Tuning a minibinder against a Fulvivirga DUF1735 protein

A glutamate on a loop, with isoleucines and a phenylalanine for neighbours, stood out on one surface of the target, a DUF1735 domain-containing protein from Fulvivirga. Changes were tried on a 64-residue minibinder, and each variant was compared with the best design up to that point, called the reference. All the structures and binding effects described here were predicted by computer, and none was measured.

Target sequence: MKKYLPFFLLLTGSLLYSACSSDDVEDLTTITIDSDLKQSFEVSVAETGPTTISTEKTFDATSDAQILDFGNKISAYQMDSLTLEFKSYVGAADINLNNASLSIKKADGSNLGSFTLIPSSNIQEINLKEFDDNNVVITITFDDASTQAISDAFLADNKISIAVSASVDGQPADFTVETVLYLKVSGSLAG

Starting binder: EPKFPDIDLVIIADPDEDFEEAKKLVKELREADDSAAIFWLYKIDGRLILWVLVGGYYLRIRFT

Co-folded model of the target and the binder:
């Protein structure tokens, strides 16, 4: 009885492996990785003058070496979310970010979507010192149609641009906005 | 004089409820009104705050 147990385990193990082969093999040849595209904005609002912020950054998937390893075998991008953090804040404790909006653009400059985050100068939801001190991460997600459009733009051009417009309700203020765009990238590894 | 949020809703929830519960709520809100284009979500002092544009209204949903 004990002499045949190792043989029985080998036989059952072989059958289980074969039973999982058809659909799992297709999944094993397509690899999905996470790619986080980072941009950092240095904001300096002087003691006098404008309190407005206007900037645009390109999020280029080819800046990620893992994506370069796919070569021409990328089959899909899947946009998940965008995060913001306010860091290195120097300024008064009662300064808020307001009138905030995003505009997302294709490589050819056409608009994929425009989004108002904070529509008014009297909204005091984002206090810069408080958000910095508490290590607050703002996570932004889009509707399914916008998410698909951004993903398709990445598949076409490997990049998009995000334009940010906002203001602060006091001065001076210095801080960094750290931004991460989270992607999933699918494809076969380049040979 | 802008009023923001237009609707301020407090949901009493387990403080250990995560980002995934907030995402499920947004999915339900979008199914009810397909004009919901964006939400933004953050946590401060153990409280989760969600902002959504739905039907031309800004909702602030505070999970406690």

The starting binder served as the first reference. It could not be placed on the target with confidence, so none of its residues had dependable contacts.

Trial 1 changed Ala37 to Arg and Trp40 to Tyr, both on the binder's second strand. Computed binding went down. The longer, charged side chain and the smaller ring left the binder without a reliable pose, and neither could be singled out as the cause.

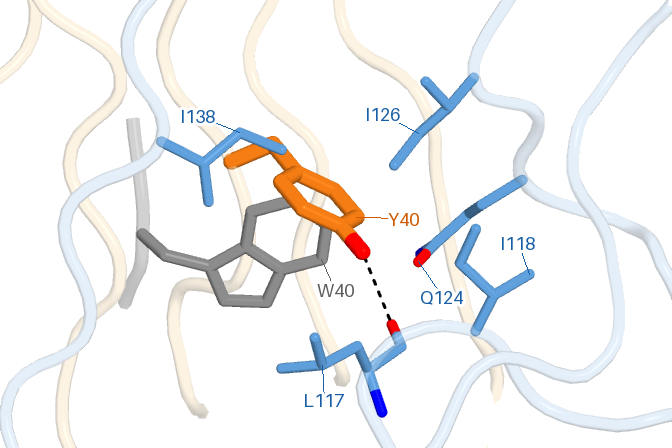
Trp40 to Tyr near target Leu117, Ile118 and Ile138, with the old binder laid onto the new pose, the old side chain gray, the new one orange and target residues blue. Only one of the repeated predictions is pictured each time, with dashes for its possible hydrogen bonds; a bond that most other predictions lack is treated as absent in the text.

Trial 2 changed Tyr42 to His on the second strand and Tyr58 to Ala on the fourth. Computed binding fell. The pair gave up aromatic surface, but with the placement still uncertain, I could not tie that to any part of the target.

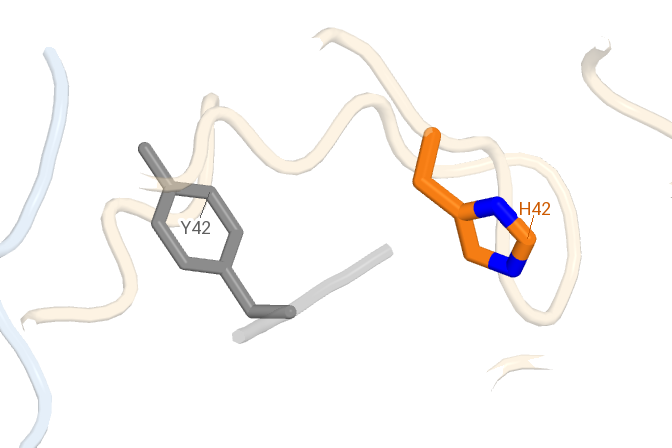
Tyr42 to His, with the old binder laid onto the new pose and no target residue close enough to draw.

Trial 3 took Ala37 to Arg alone, exchanging a methyl group for a long, positive side chain. Computed binding went down, and the arginine found no dependable partner.

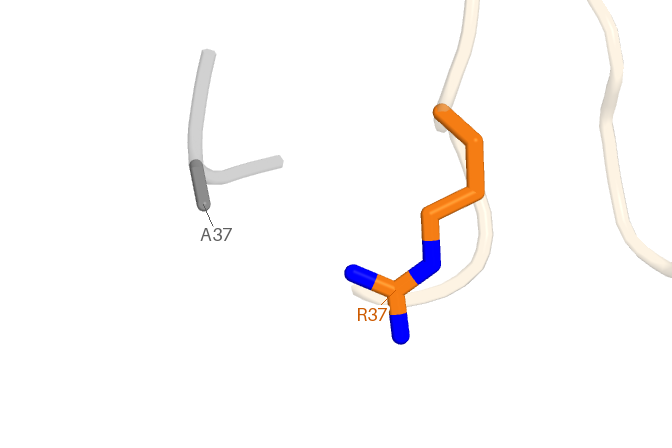
Ala37 to Arg, with the old binder overlaid on the new pose and no target residue within drawing range.

Trial 4 took Trp40 to Tyr alone. This lowered computed binding, again without a settled pose. Each half of trial 1 was therefore unfavourable by itself in the starting binder.

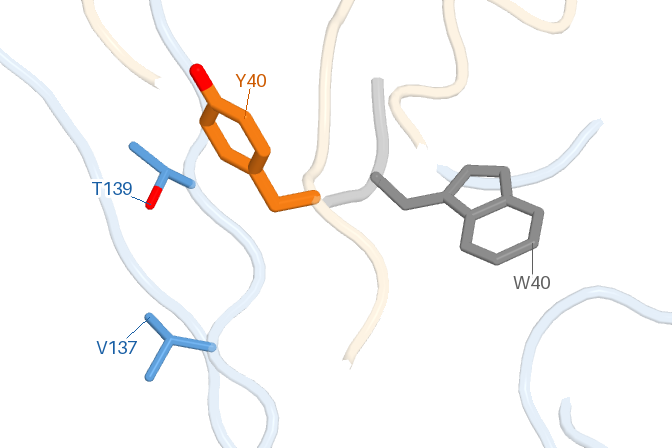
Trp40 to Tyr beside target Val137 and Thr139, with the old binder laid onto the new pose.

Trial 5 changed Phe19 to Ala in the binder's first helix. Computed binding dropped. Removing a ring can leave a cavity in a small fold, although no reliable complex emerged to show what had happened here.

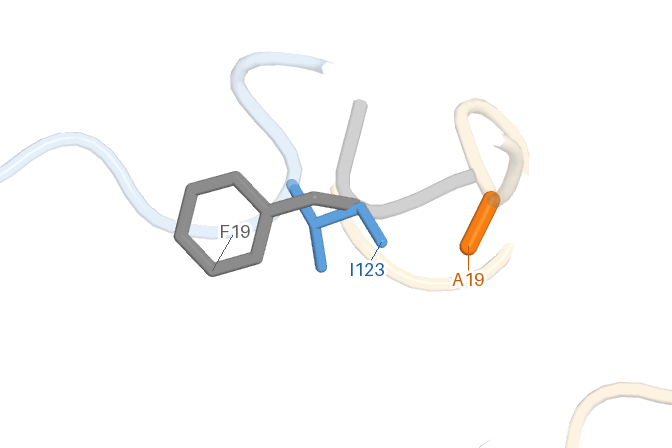
Phe19 to Ala near target Ile123, with the old binder laid onto the new pose.

Trial 6 changed Arg60 to His on the fourth strand, giving a shorter and mostly neutral side chain. Computed binding went down, and the pose remained too doubtful to say why.

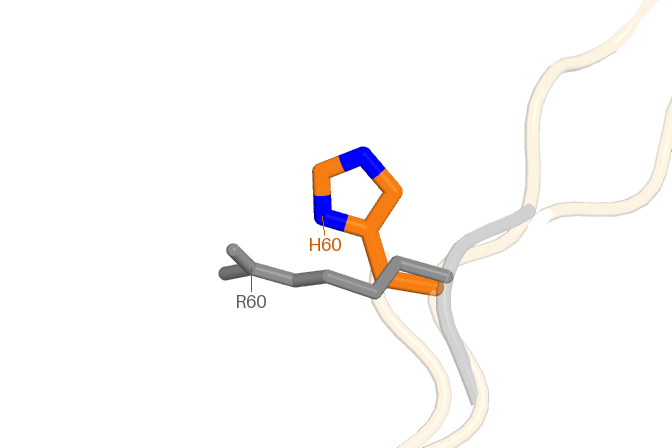
Arg60 to His, with the old binder laid onto the new pose and no target residue near enough to show.

Trial 7 changed Ile44 to Trp on the second strand. The result was lower computed binding. The extra hydrophobic bulk did not fix the binder in any one place.

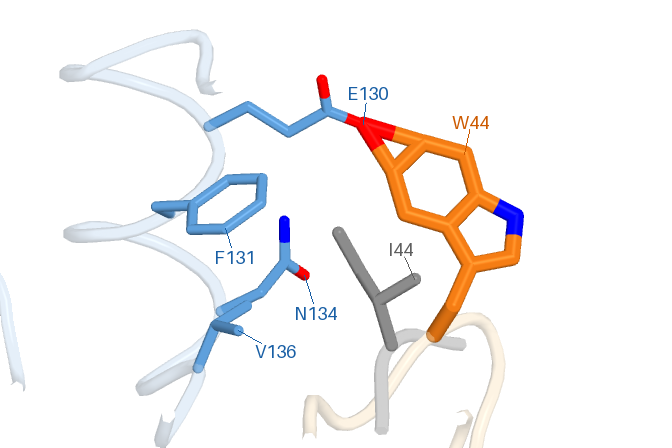
Ile44 to Trp with target Glu130, Phe131, Asn134 and Val136.

Trial 8 changed Phe19 to Leu, keeping the helix position hydrophobic. Computed binding declined, with no trustworthy pose. Since both leucine and alanine fared worse than phenylalanine, the ring may have mattered, perhaps to the binder's own packing.

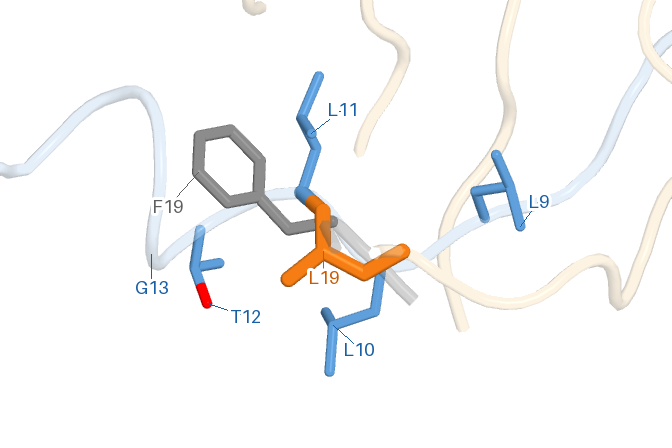
Phe19 to Leu near target Leu9 through Gly13, with the old binder laid onto the new pose.

Trial 9 changed Asp45 to Asn in a loop and Tyr58 to Gly on the fourth strand. Computed binding went down and the placement stayed unresolved. Glycine generally destabilizes strands, but its effect could not be separated from the loss of the negative charge.

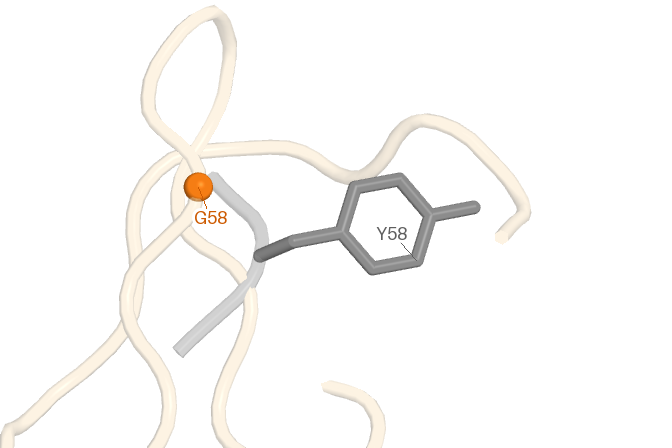
Tyr58 to Gly, with the old binder laid onto the new pose and no target residue close enough to draw.

Trial 10 changed Leu41 to Tyr on the second strand and Arg62 to Val on the fourth, still in the unplaced starting binder. Computed binding went up sharply, and this variant became the reference. There was now a credible pose, in which binder Tyr41 hydrogen-bonded backbone to backbone with target Thr139 and laid its ring against Thr139 and Thr141, as happens when two strands pair. Val62 made no consistent contact with the target. Tyrosine and valine both suit strands, so either might have helped by steadying the binder's sheet, and the credit belonged to the pair.

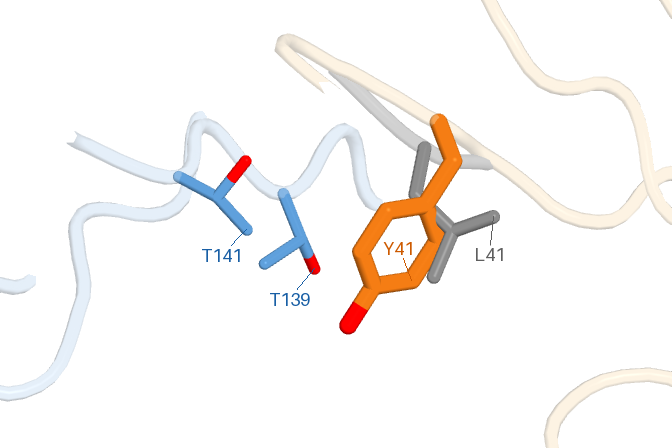
Leu41 to Tyr with target Thr139 and Thr141.

Trial 11 changed Tyr41 to Lys, replacing the ring that covered those target threonines. Computed binding went down. Lysine kept the backbone bond and the packing with Thr139 but lost Thr141. Nearby, binder Ile38 lost its backbone hydrogen bond to Thr141, and Trp40 came away from target Ile118. A broad ring probably supported the paired strands better than a flexible, charged chain could.

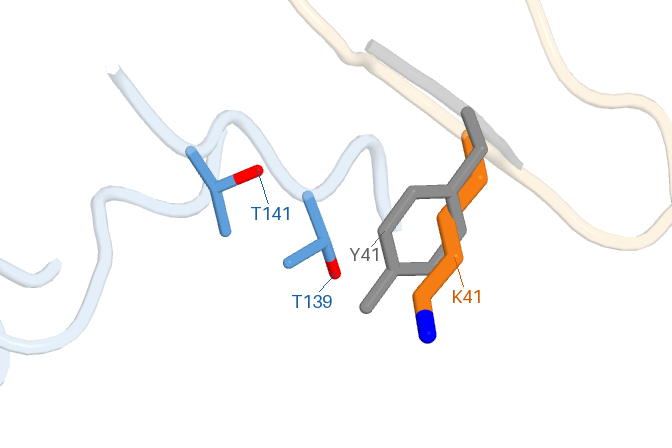
Tyr41 to Lys with target Thr139 and Thr141.

Trial 12 changed Trp40 to Phe and Tyr58 to Ile. In the reference, Trp40 hydrogen-bonded to the backbone of target Leu117 and nestled among Leu117, Ile118, Glu125, Ile126, Ile138 and Ile140. Tyr58 bonded to the backbone of target Thr116 and rested on Pro119. Computed binding fell steeply. Phe40 reached only Leu117, Ile138 and Ile140, while Ile58 lay against Pro119 and Ile123, and neither side chain could make a hydrogen bond. The pose shifted, bringing binder Arg30, Ile38 and Phe39 against target Asp143, Phe115 and Thr141 respectively, but breaking the bonds from Ile38 to Thr141 and from binder Trp51 to Glu125. The polar groups on the old rings may have held the binder in register, though I could not divide the loss between the changes.

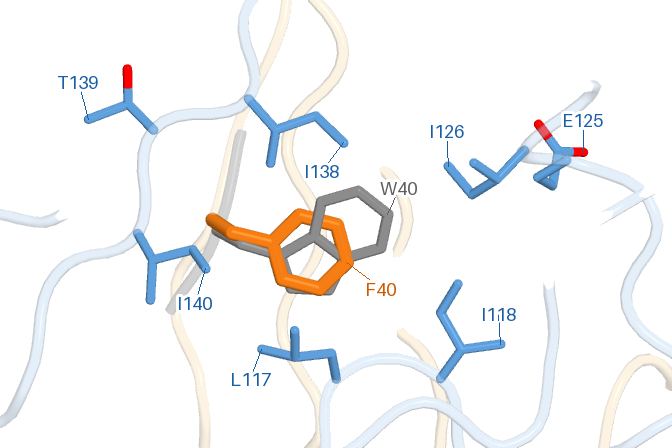
Trp40 to Phe among target Leu117, Ile118, Glu125, Ile126, Ile138 and Ile140.

Trial 13 changed Tyr42 to Leu. The tyrosine hydrogen-bonded to target Glu125, the loop glutamate, and packed against it and against Phe131, Val136 and Ile138. Computed binding went down by a large margin, and the binder no longer had a dependable pose. Leucine lacks both the hydroxyl and the flat ring, so either loss could have been responsible.

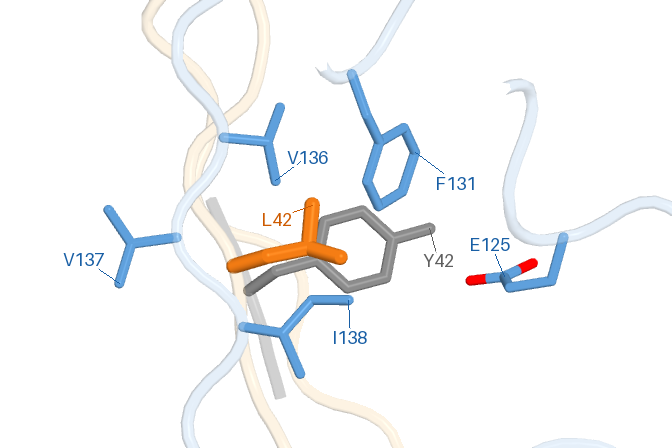
Tyr42 to Leu near target Glu125, Phe131, Val136 and Ile138, with the variant laid onto the earlier design's pose.

Trial 14 returned to Ala37 to Arg, now in the reference carrying Tyr41 and Val62, where the alanine had no lasting contact with the target. Computed binding went up, and the change was carried forward. Arg37 hydrogen-bonded to the backbone of target Thr141 and lay along Phe142 and Asp143, while binder Phe39 gained a backbone bond to Thr141. The long side chain seemed to secure the end of the strand pairing, and its charge plausibly suited the nearby aspartate, although no salt bridge appeared. The same change had lost in trial 3, presumably because it could help only once the strand was in place.

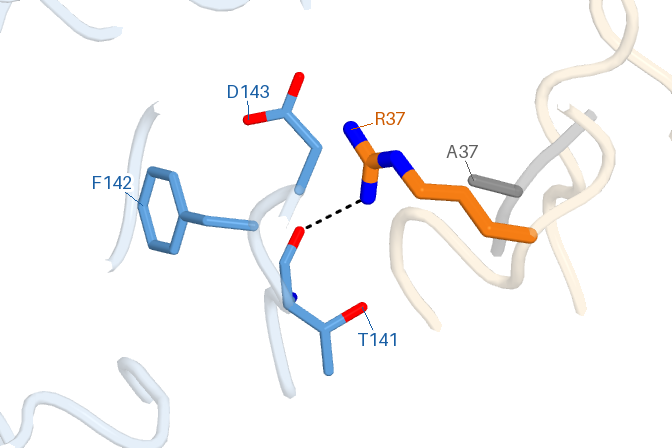
Ala37 to Arg with target Thr141, Phe142 and Asp143.

Trial 15 changed Phe39 to Leu and Arg60 to Met. Besides its backbone bonding with target Thr141, Phe39 covered Phe115, Thr116 and Leu117, while Arg60 packed against Glu125 and formed a salt bridge with it. Computed binding dropped heavily. Leu39 preserved the backbone bonding but packed only on Phe115, and Met60 merely grazed Glu125. Binder Phe4 also left target Ile123, and Arg37 left Phe142. A new contact between Trp40 and Phe115 did not compensate, nor did the separation of binder Asp45 from the like charge of target Glu130. The reduced hydrophobic cover and the missing salt bridge were both plausible causes.

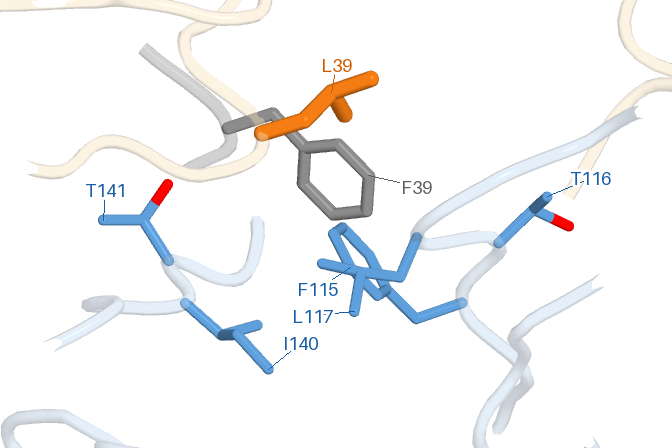
Phe39 to Leu with target Phe115, Thr116, Leu117, Ile140 and Thr141.

Trial 16 changed Asp16 to Asn in a loop and Lys43 to Ala on the second strand. Asp16 had no regular contact with the target, and Lys43 only brushed Val136 and Val137. Computed binding went far down, and the pose became unreliable. Such marginal contacts did not explain the loss; an effect on the binder's own fold or charge was possible.

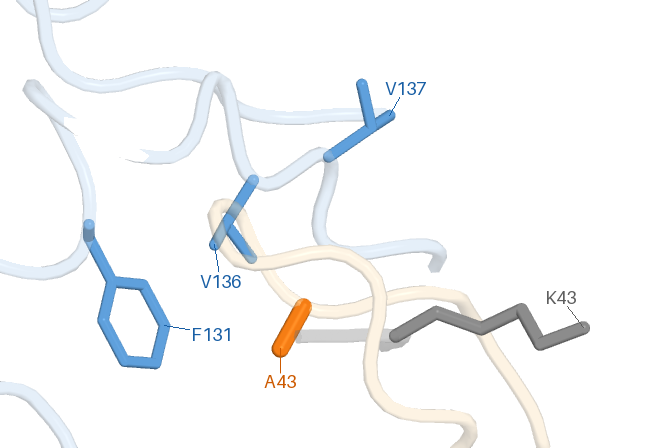
Lys43 to Ala near target Phe131, Val136 and Val137, with the variant laid onto the earlier design's pose.

Trial 17 changed Tyr42 to Phe, removing the hydroxyl that bonded to target Glu125 from the ring that packed on Glu125, Phe131, Val136 and Ile138. Computed binding rose, and this became the reference. Phe42 retained all of that packing, and binder Phe39 picked up target Ile140. Read alongside the leucine of trial 13, this suggested that the ring was the important part. In such hydrophobic surroundings, the hydroxyl may have cost more to strip of water than its hydrogen bond repaid.

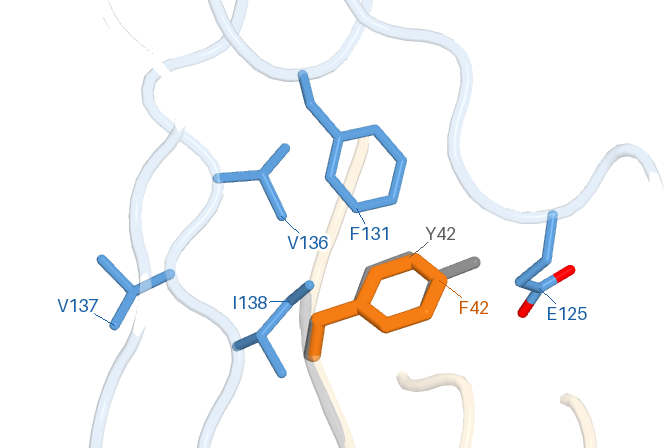
Tyr42 to Phe with target Glu125, Phe131, Val136 and Ile138.

Trial 18 changed Trp40 to Tyr in this reference, where the indole still bonded to the backbone of target Leu117 and filled the pocket around it. Computed binding went down. Tyr40 kept that bond and the packing on Leu117, Ile138 and Ile140, but lost Ile118, Glu125 and Ile126, just as phenylalanine had. Binder Arg37 also lost Phe142, Phe39 lost Ile140, and Tyr58 lost its bond to Thr116. A hydrogen-bond donor was apparently not enough, and the pocket seemed to need the full breadth of tryptophan.

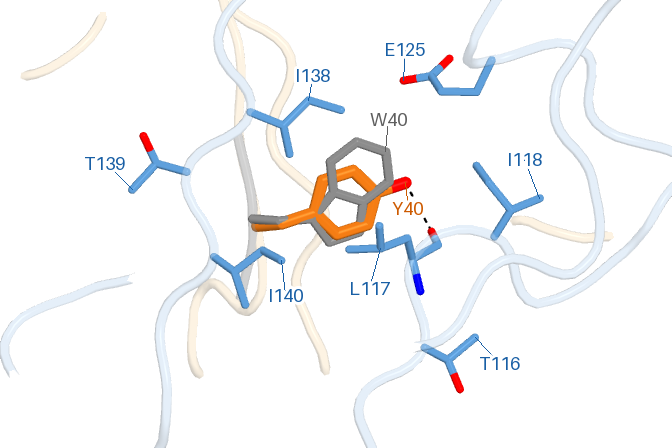
Trp40 to Tyr among target Leu117, Ile118, Glu125, Ile138 and Ile140.

The best design overall came from trial 17 and combined Ala37 to Arg, Leu41 to Tyr, Tyr42 to Phe and Arg62 to Val. Its computed binding was far above that of the start, and its interface was predicted with confidence.

Final binder: EPKFPDIDLVIIADPDEDFEEAKKLVKELREADDSARIFWYFKIDGRLILWVLVGGYYLRIVFT

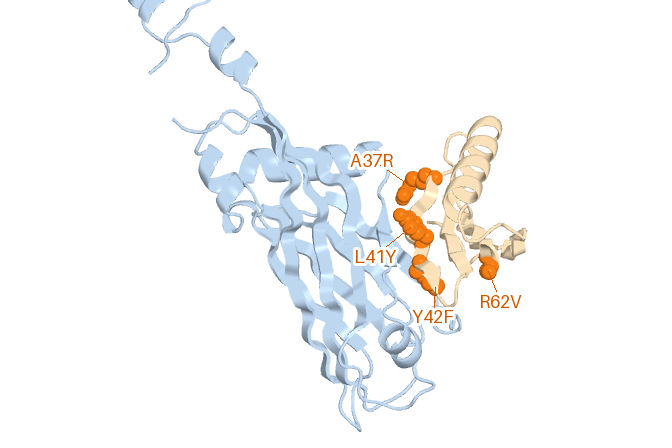
The whole final complex, with the target pale blue, the binder pale orange and the side chains that differ from the start as orange spheres.

The predictions favoured a binder strand paired with the target's backbone at Thr139 and Thr141 and lined with aromatic side chains. They preferred tryptophan at binder position 40, for the pocket around target Leu117, Ile118 and Ile140; tyrosine over lysine at 41, against Thr139; and phenylalanine at 42, against Phe131, Val136 and Ile138. Arginine at 37 helped near target Asp143 once the pose was established. Binder Phe39 over target Phe115, Tyr58 at the Thr116 backbone and Arg60 opposite Glu125 also looked worth keeping, although in that pose each was changed only as part of a pair. Binder Phe4, Ile44 and Trp51 supplied further hydrophobic packing, with Trp51 also bonding to Glu125. The predictions went against smaller rings at 40, against non-aromatic side chains at 41 and 42, and against assuming that residues with little target contact, such as Asp16 and Lys43, could be changed freely.